Biochemist: Our target is a STAS domain-containing protein from Spongiibacteraceae: MIAGKILAADHQGTFVIKLVGDVRLTLCTTIDDYFDTMFCCTNFVGVVIDLSAVEGIDSTSLGLLAKLAIRAKRTYQLMPIVWCPNPDILRLLESMGFHQIFDIREALELTNEELDELAVKAADEASTRSKIIEAHRVLMNMNEKNRETFASLMSTLETC

The starting binder is a nanobody, numbered sequentially rather than by an antibody scheme: QVQLVESGGRLVQTGGSLRLSCAASGDTFSSLNMGWFRQAPGKEREFVAAINSDGAIKYYADSVAGRFTISRDNAKNTVALQMNSLKPEDTAIYYCAAGRRFFQRGTADYWGQGTQVTVSS

The two are predicted to dock like this:
Amino acid sequence: MIAGKILAADHQGTFVIKLVGDVRLTLCTTIDDYFDTMFCCTNFVGVVIDLSAVEGIDSTSLGLLAKLAIRAKRTYQLMPIVWCPNPDILRLLESMGFHQIFDIREALELTNEELDELAVKAADEASTRSKIIEAHRVLMNMNEKNRETFASLMSTLETC
Amino acid sequence: QVQLVESGGRLVQTGGSLRLSCAASGDTFSSLNMGWFRQAPGKEREFVAAINSDGAIKYYADSVAGRFTISRDNAKNTVALQMNSLKPEDTAIYYCAAGRRFFQRGTADYWGQGTQVTVSS
């Protein structure tokens, strides 16, 4: 049973990426590959990450979002918008320092009629492990609190 | 080139409503993001609201969320800001803005001259 899903649209270089439900590391290849496609766009205007339908999100997925924000800042000097009306998810984002790399909004209006669900991409165990490690390195490099939070997990991942 | 002309600013009572309009000239309006910024006396210009080129995405400053609504009409080359439940802290010069990327910290490619909104207590 698939709990989480990703929908996306390109509005003339304005990208909308919507995460729905219980977003887990099983979507990490799908998310990361879409980001690569998005950054190949010559008309890039900006990106909105819609978290309004998220029920849960794991640290791997958060790390991939952080990777996106760092890349957007480096490439375009632009801070992506995150729409996050859920106060529990917002608190999680703020606890990780996401307010420093995203323009987090409680108020945003989107049309859902133009979003297409992304097909979940199969990935082998080694590729998935590599993305998990990378995502957590990104989180850990954001601040000292995150480094402490994920140190034990990262030690485990790197020794197996 | 794009020229922006705001209208509709005036004196209103606290709790009142006001609609600002911005007329744009130029063939590229439908490819531009449009927005509103405001500047109170002695303060830096701050973001209020924005709408992307096809109108699919509207976003707001937290201070105006739920009270202000941005809209655009690409056939008429206009953008509007509906302001409800006005407060004295909404008193400012309101500027229409246009650009090719999302607005960040007052960065826009084109600016209007501004229209004064005053909210009395």

Where does it sit?

Structural biologist: Against the target's strands and neighbouring loops. CDR2 pairs with the backbone of target E109 and T111, and CDR3 with that of target V45, while side chains from both cover a largely hydrophobic patch. All structures and outcomes here are predictions, not measurements, and real binding may differ.

Biochemist: In trial 1, do I57T and Y59N improve complementarity with the target?

Structural biologist: No, predicted binding is far worse. Binder I57 rests against target T14, V16 and L110, and binder Y59 against target I81, R105 and L108. The variant cannot be placed reliably, probably because smaller, polar side chains cover this surface poorly. The starting design remains the current lead.

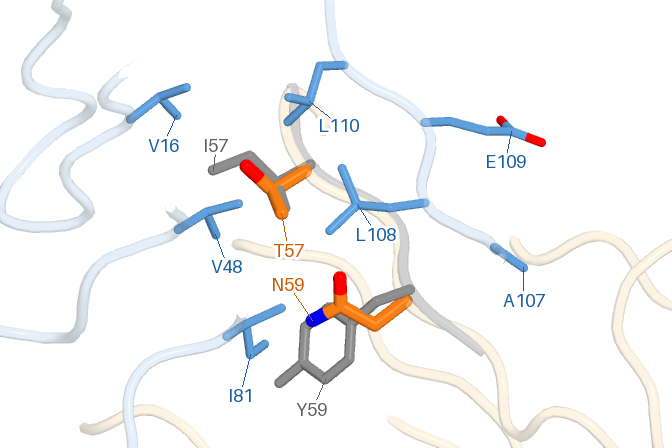
I57T and Y59N, overlaid on the earlier pose near target V16, I81 and L108, with old side chains gray, new ones orange and target residues blue. Each close-up shows one of several predicted models, with close polar atoms joined by dashes; only those that persist from model to model count as bonds in the text.

Biochemist: Is binding lower or higher after I57E and R101G in trial 2?

Structural biologist: Much lower, by prediction, with no dependable pose. Binder R101 had touched target Y76 and hydrogen-bonded to the target F44 backbone. Glycine removes that reach, while glutamate brings charge to a hydrophobic spot. Either could be responsible.

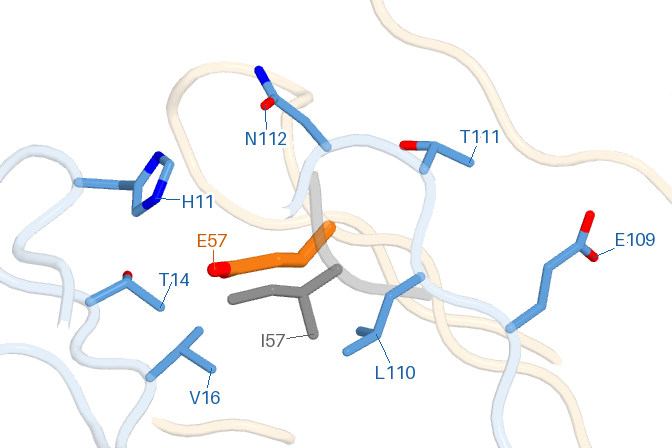
I57E beside target T14, V16 and L110.

Biochemist: Does S53W, in trial 3, cost us any binding?

Structural biologist: No, predicted binding improves. Serine's hydrogen bond to target Q12 gives way to a broad ring lying against target H11 and Q12, which plausibly buries more surface. Binder D54 and A56 lose contact with H11, but binder I57 gains target V48, and binder R101 gains target V45 and the Y76 backbone. This becomes the current lead.

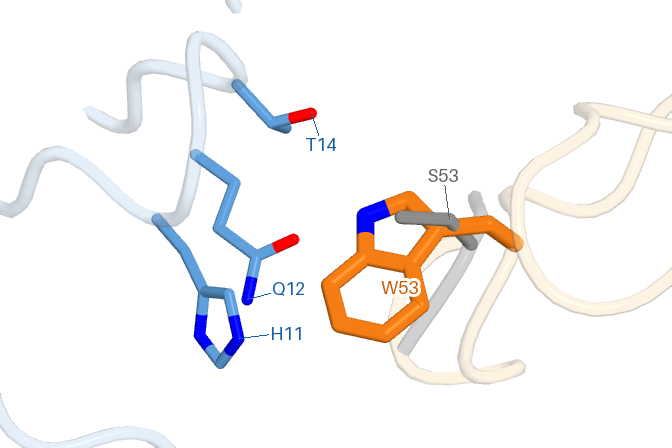
S53W beside target H11, Q12 and T14.

Biochemist: In trial 4, does the N33S variant bind more tightly than the current lead?

Structural biologist: No, modelled binding is far weaker. Either side chain at this CDR1 position only grazes target V45, and binder I57 even gains contact with target T14. The contacts don't explain the loss.

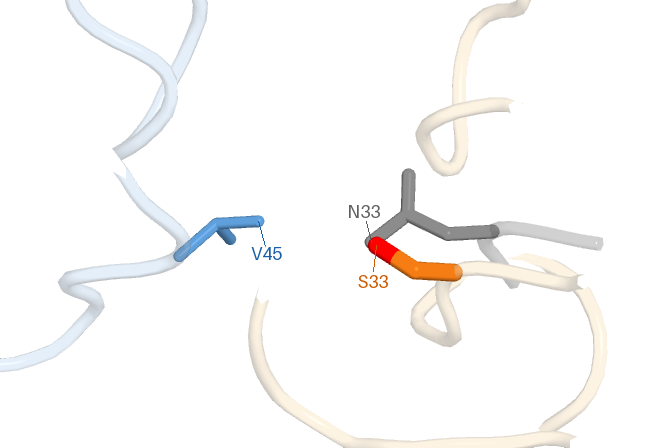
N33S near target V45.

Biochemist: Do N52H and K58H make the binder stick better in trial 5?

Structural biologist: No, it is expected to bind far worse, and its placement is uncertain. Binder N52 had only brushed target T14, whereas binder K58 lay against target E109, their backbones paired. Rigid histidine rings may fit poorly at either position.

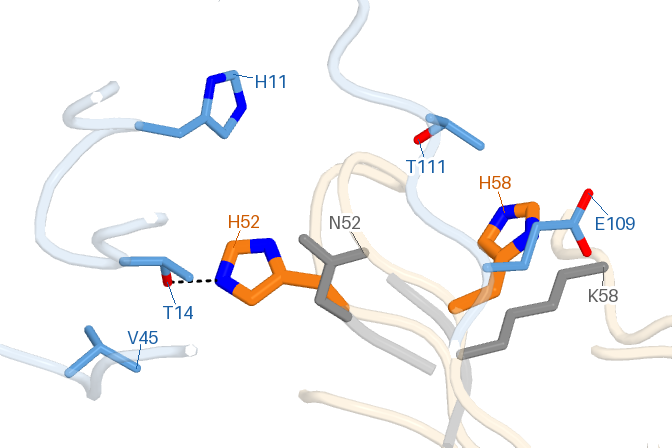
N52H and K58H near target T14 and E109.

Biochemist: Do Y59N and R101I improve the fit in trial 6?

Structural biologist: No, computed binding falls sharply, with no trustworthy pose. Asparagine probably cannot replace tyrosine's ring over target I81 and L108. Isoleucine's side chain cannot supply arginine's hydrogen bonds to the target backbone at F44 and Y76.

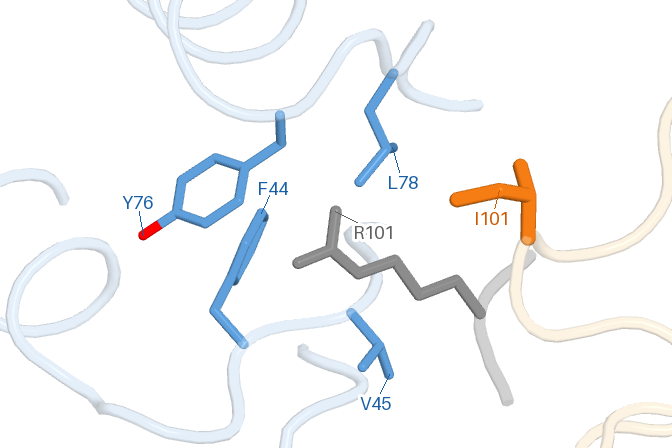
R101I among target F44, V45, Y76 and L78.

Biochemist: In trial 7, is binding lower or higher after N52R and Y59R?

Structural biologist: Far lower in the prediction, which finds no clear arrangement. Arginine at binder 52 may crowd target T14, while at 59 it offers charge to hydrophobic target I81 and L108.

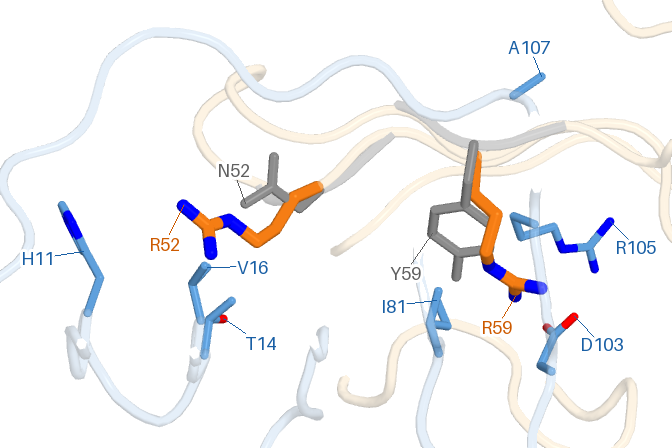
N52R and Y59R, overlaid on the earlier pose near target T14, I81 and R105.

Biochemist: Do D54N and F102I cost us anything in trial 8?

Structural biologist: Yes, much predicted binding is lost. Binder F102 spreads across target T14, V45 through V48, and I81. Isoleucine keeps the backbone bond to V45 but packs against just G46 and I81, and binder R101 loses its bond to target F44. Binder 54 merely goes from no stable contact to skimming target H11, so reduced packing seems the likelier cause, though neither substitution is isolated.

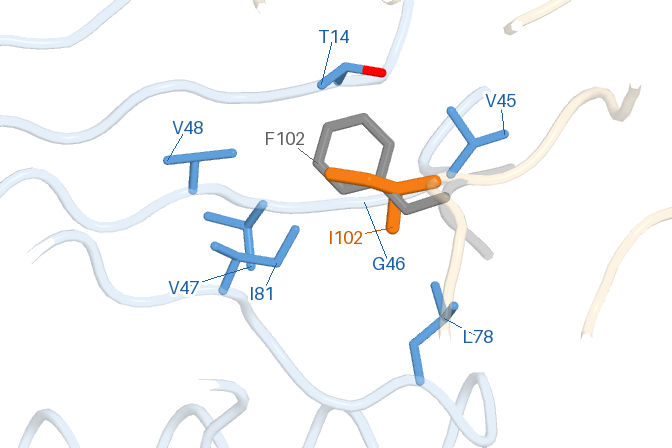
F102I among target V45, G46, V48 and I81.

Biochemist: Does trial 9, with K58E and Y59L, bind more tightly than the current lead?

Structural biologist: No, expected binding is much weaker, and the pose is unresolved. Glutamate at binder 58 may repel target E109, and leucine may cover target I81 and L108 less fully than tyrosine.

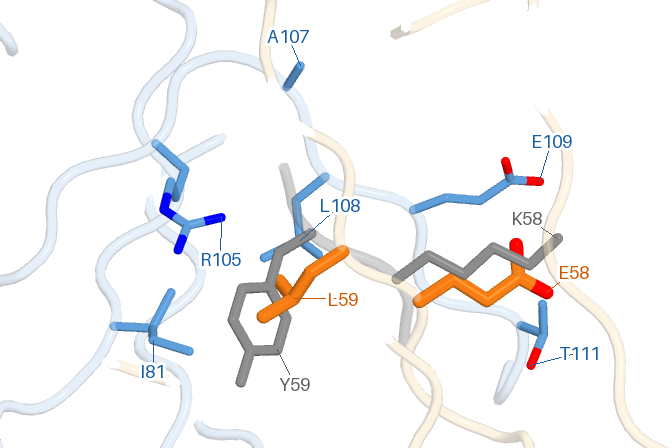
K58E and Y59L near target I81, L108 and E109.

Biochemist: Do F103L and G106D help the binder stick in trial 10?

Structural biologist: Yes, predicted binding improves. Neither CDR3 position contacts the target steadily, before or after. Elsewhere, binder W53 and D54 gain hydrogen bonds to target T14 and H11 respectively, while binder R101 leaves target L78. The effect may be indirect, through loop shape, and neither substitution can be credited alone. Both join the current lead.

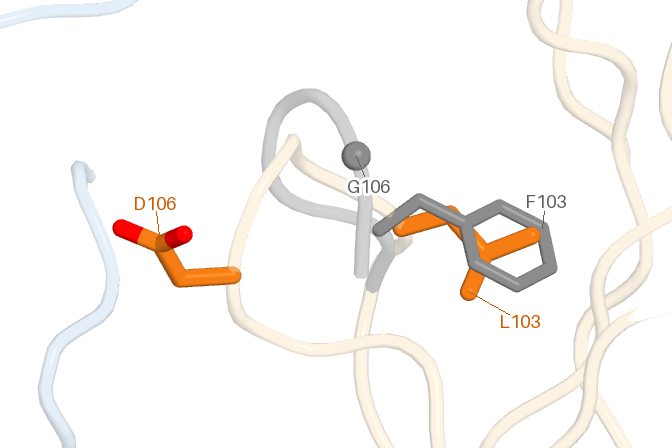
F103L and G106D, with no target residue close enough to draw.

Biochemist: In trial 11, do D54T and Y59E improve complementarity?

Structural biologist: No, modelled binding worsens greatly, without a reliable pose. Threonine may lose aspartate's hydrogen bond to target H11, and glutamate seems ill suited to tyrosine's place against target I81 and L108.

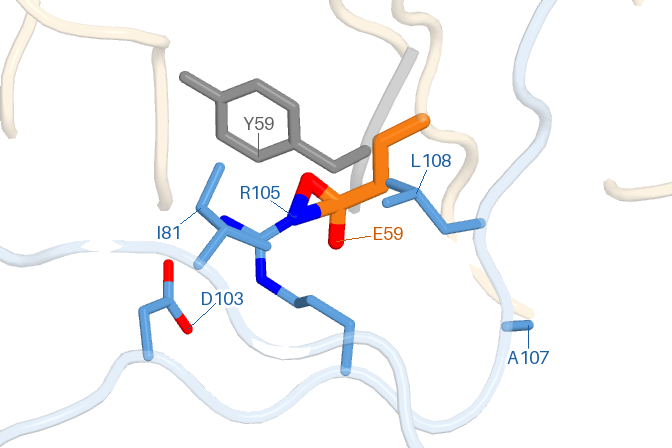
Y59E near target I81, R105 and L108.

Biochemist: Is binding lower or higher after R100Y and F102H in trial 12?

Structural biologist: Higher, as modelled. Binder 100 still only brushes target V45. Histidine at 102 gives up target T14 and V48 but keeps the V45 backbone bond and packing against V45 through V47 and I81, perhaps because it is also a flat ring. Binder N52 gains a hydrogen bond to target T14, and binder Y60 pairs backbones with target A107, although binder R101 loses its bond to target F44. The substitutions' effects cannot be separated, and both enter the current lead.

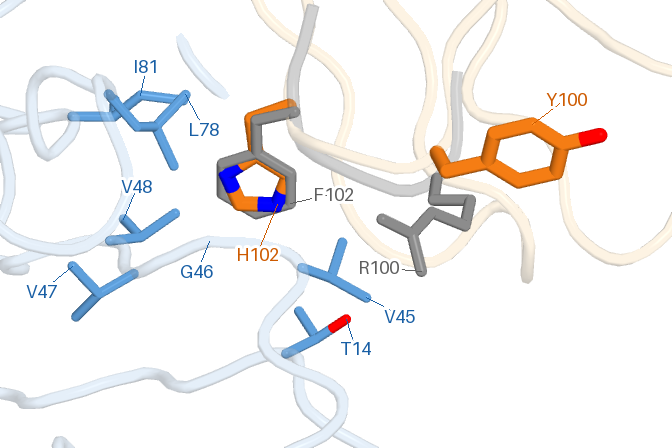
R100Y and F102H near target V45, G46, V47 and I81.

Biochemist: Is there a cost to D54V and Y59F in trial 13?

Structural biologist: Yes, a large predicted one. Phenylalanine keeps tyrosine's partners and adds target V48. Valine trades the hydrogen bond to target H11 for contact with target Q12, and binder N52 and W53 lose their bonds to target T14. That disrupted network may explain it, though tyrosine's missing hydroxyl could matter too.

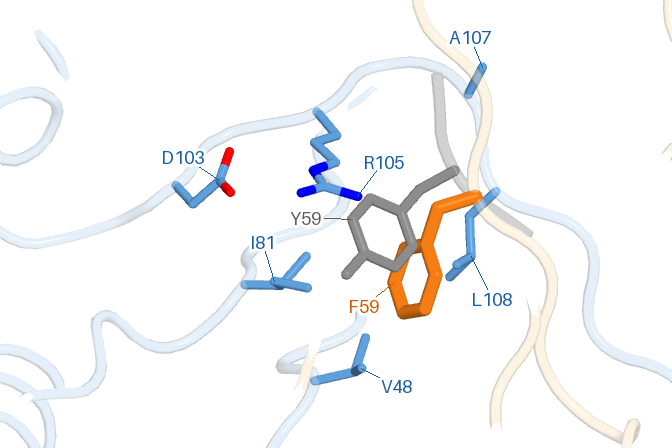
Y59F among target V48, I81, R105 and L108.

Biochemist: In trial 14, does K58L give tighter binding than the current lead?

Structural biologist: No, computed binding is far weaker, with no convincing placement. Leucine could in principle keep the backbone bond to target E109, so lysine's side chain probably matters, perhaps through its positive charge beside that glutamate.

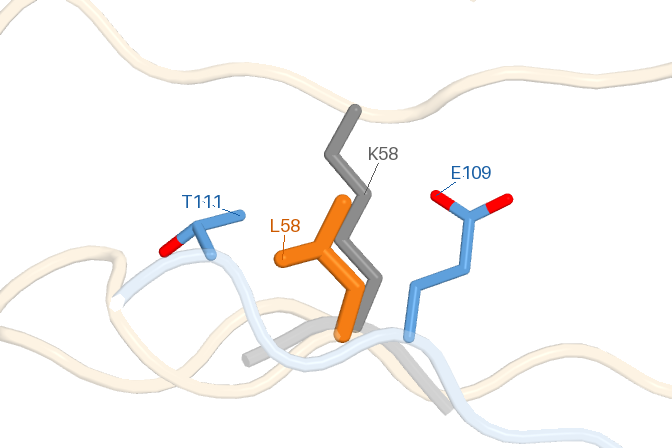
K58L beside target E109 and T111.

Biochemist: Does D54L make the binder stick better in trial 15?

Structural biologist: No, predicted binding is much worse, and the pose becomes uncertain. Leucine's side chain cannot reproduce aspartate's hydrogen bond to target H11, suggesting that this spot suits a small, polar acceptor.

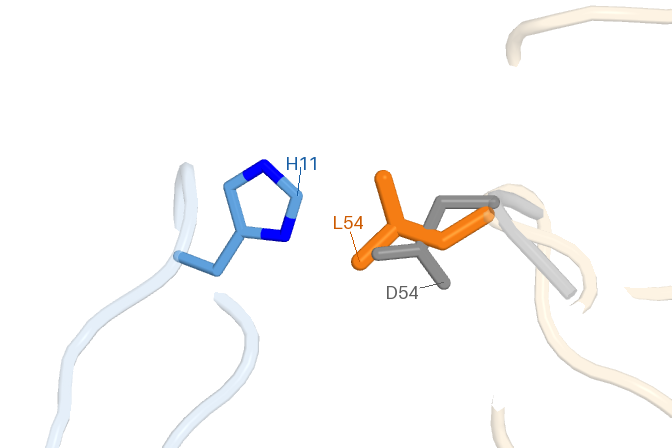
D54L, overlaid on the earlier pose beside target H11.

Biochemist: Do N52P and Y100T improve the fit in trial 16?

Structural biologist: No, expected binding drops steeply. Binder 52 and W53 lose their hydrogen bonds to target T14, binder I57 leaves target V48, and binder Y60 unpairs from target A107. Proline may distort CDR2, though threonine, which only skims target F44 and V45, could contribute.

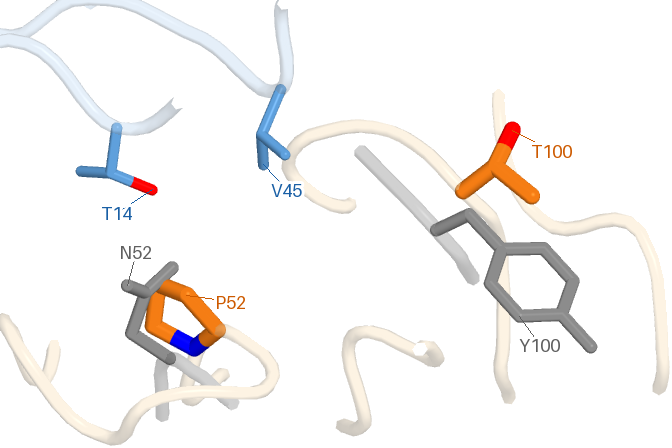
N52P and Y100T near target T14 and V45.

Biochemist: Which design is best overall?

Structural biologist: The one from trial 12, carrying S53W, R100Y, F102H, F103L and G106D. It is predicted to bind far better than the start, with a confidently modelled interface: QVQLVESGGRLVQTGGSLRLSCAASGDTFSSLNMGWFRQAPGKEREFVAAINWDGAIKYYADSVAGRFTISRDNAKNTVALQMNSLKPEDTAIYYCAAGYRHLQRDTADYWGQGTQVTVSS

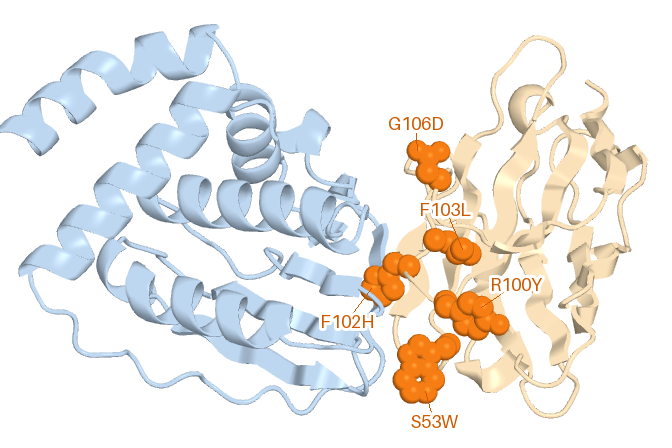
The final complex, with the target pale blue, the binder pale orange and the substituted side chains as orange spheres.

Biochemist: So what does this target want from a binder?

Structural biologist: The predictions favor backbone pairing with target V45, A107, E109 and T111, around a well-covered hydrophobic patch. In CDR2, they favor W53 against target H11 and Q12, flanked by hydrogen-bonding N52 and D54. Binder I57 and Y59 supply hydrophobic bulk, and binder K58 puts positive charge beside target E109. In CDR3, they favor a flat ring at 102 and the long reach of R101 toward target Y76.

They argue against leucine at binder 54 or 58 and serine at 33. Small polar or charged residues at 57 or 59, proline or bulky residues at 52, isoleucine at 102 and loss of R101 also look unfavorable, though that evidence comes only from paired substitutions.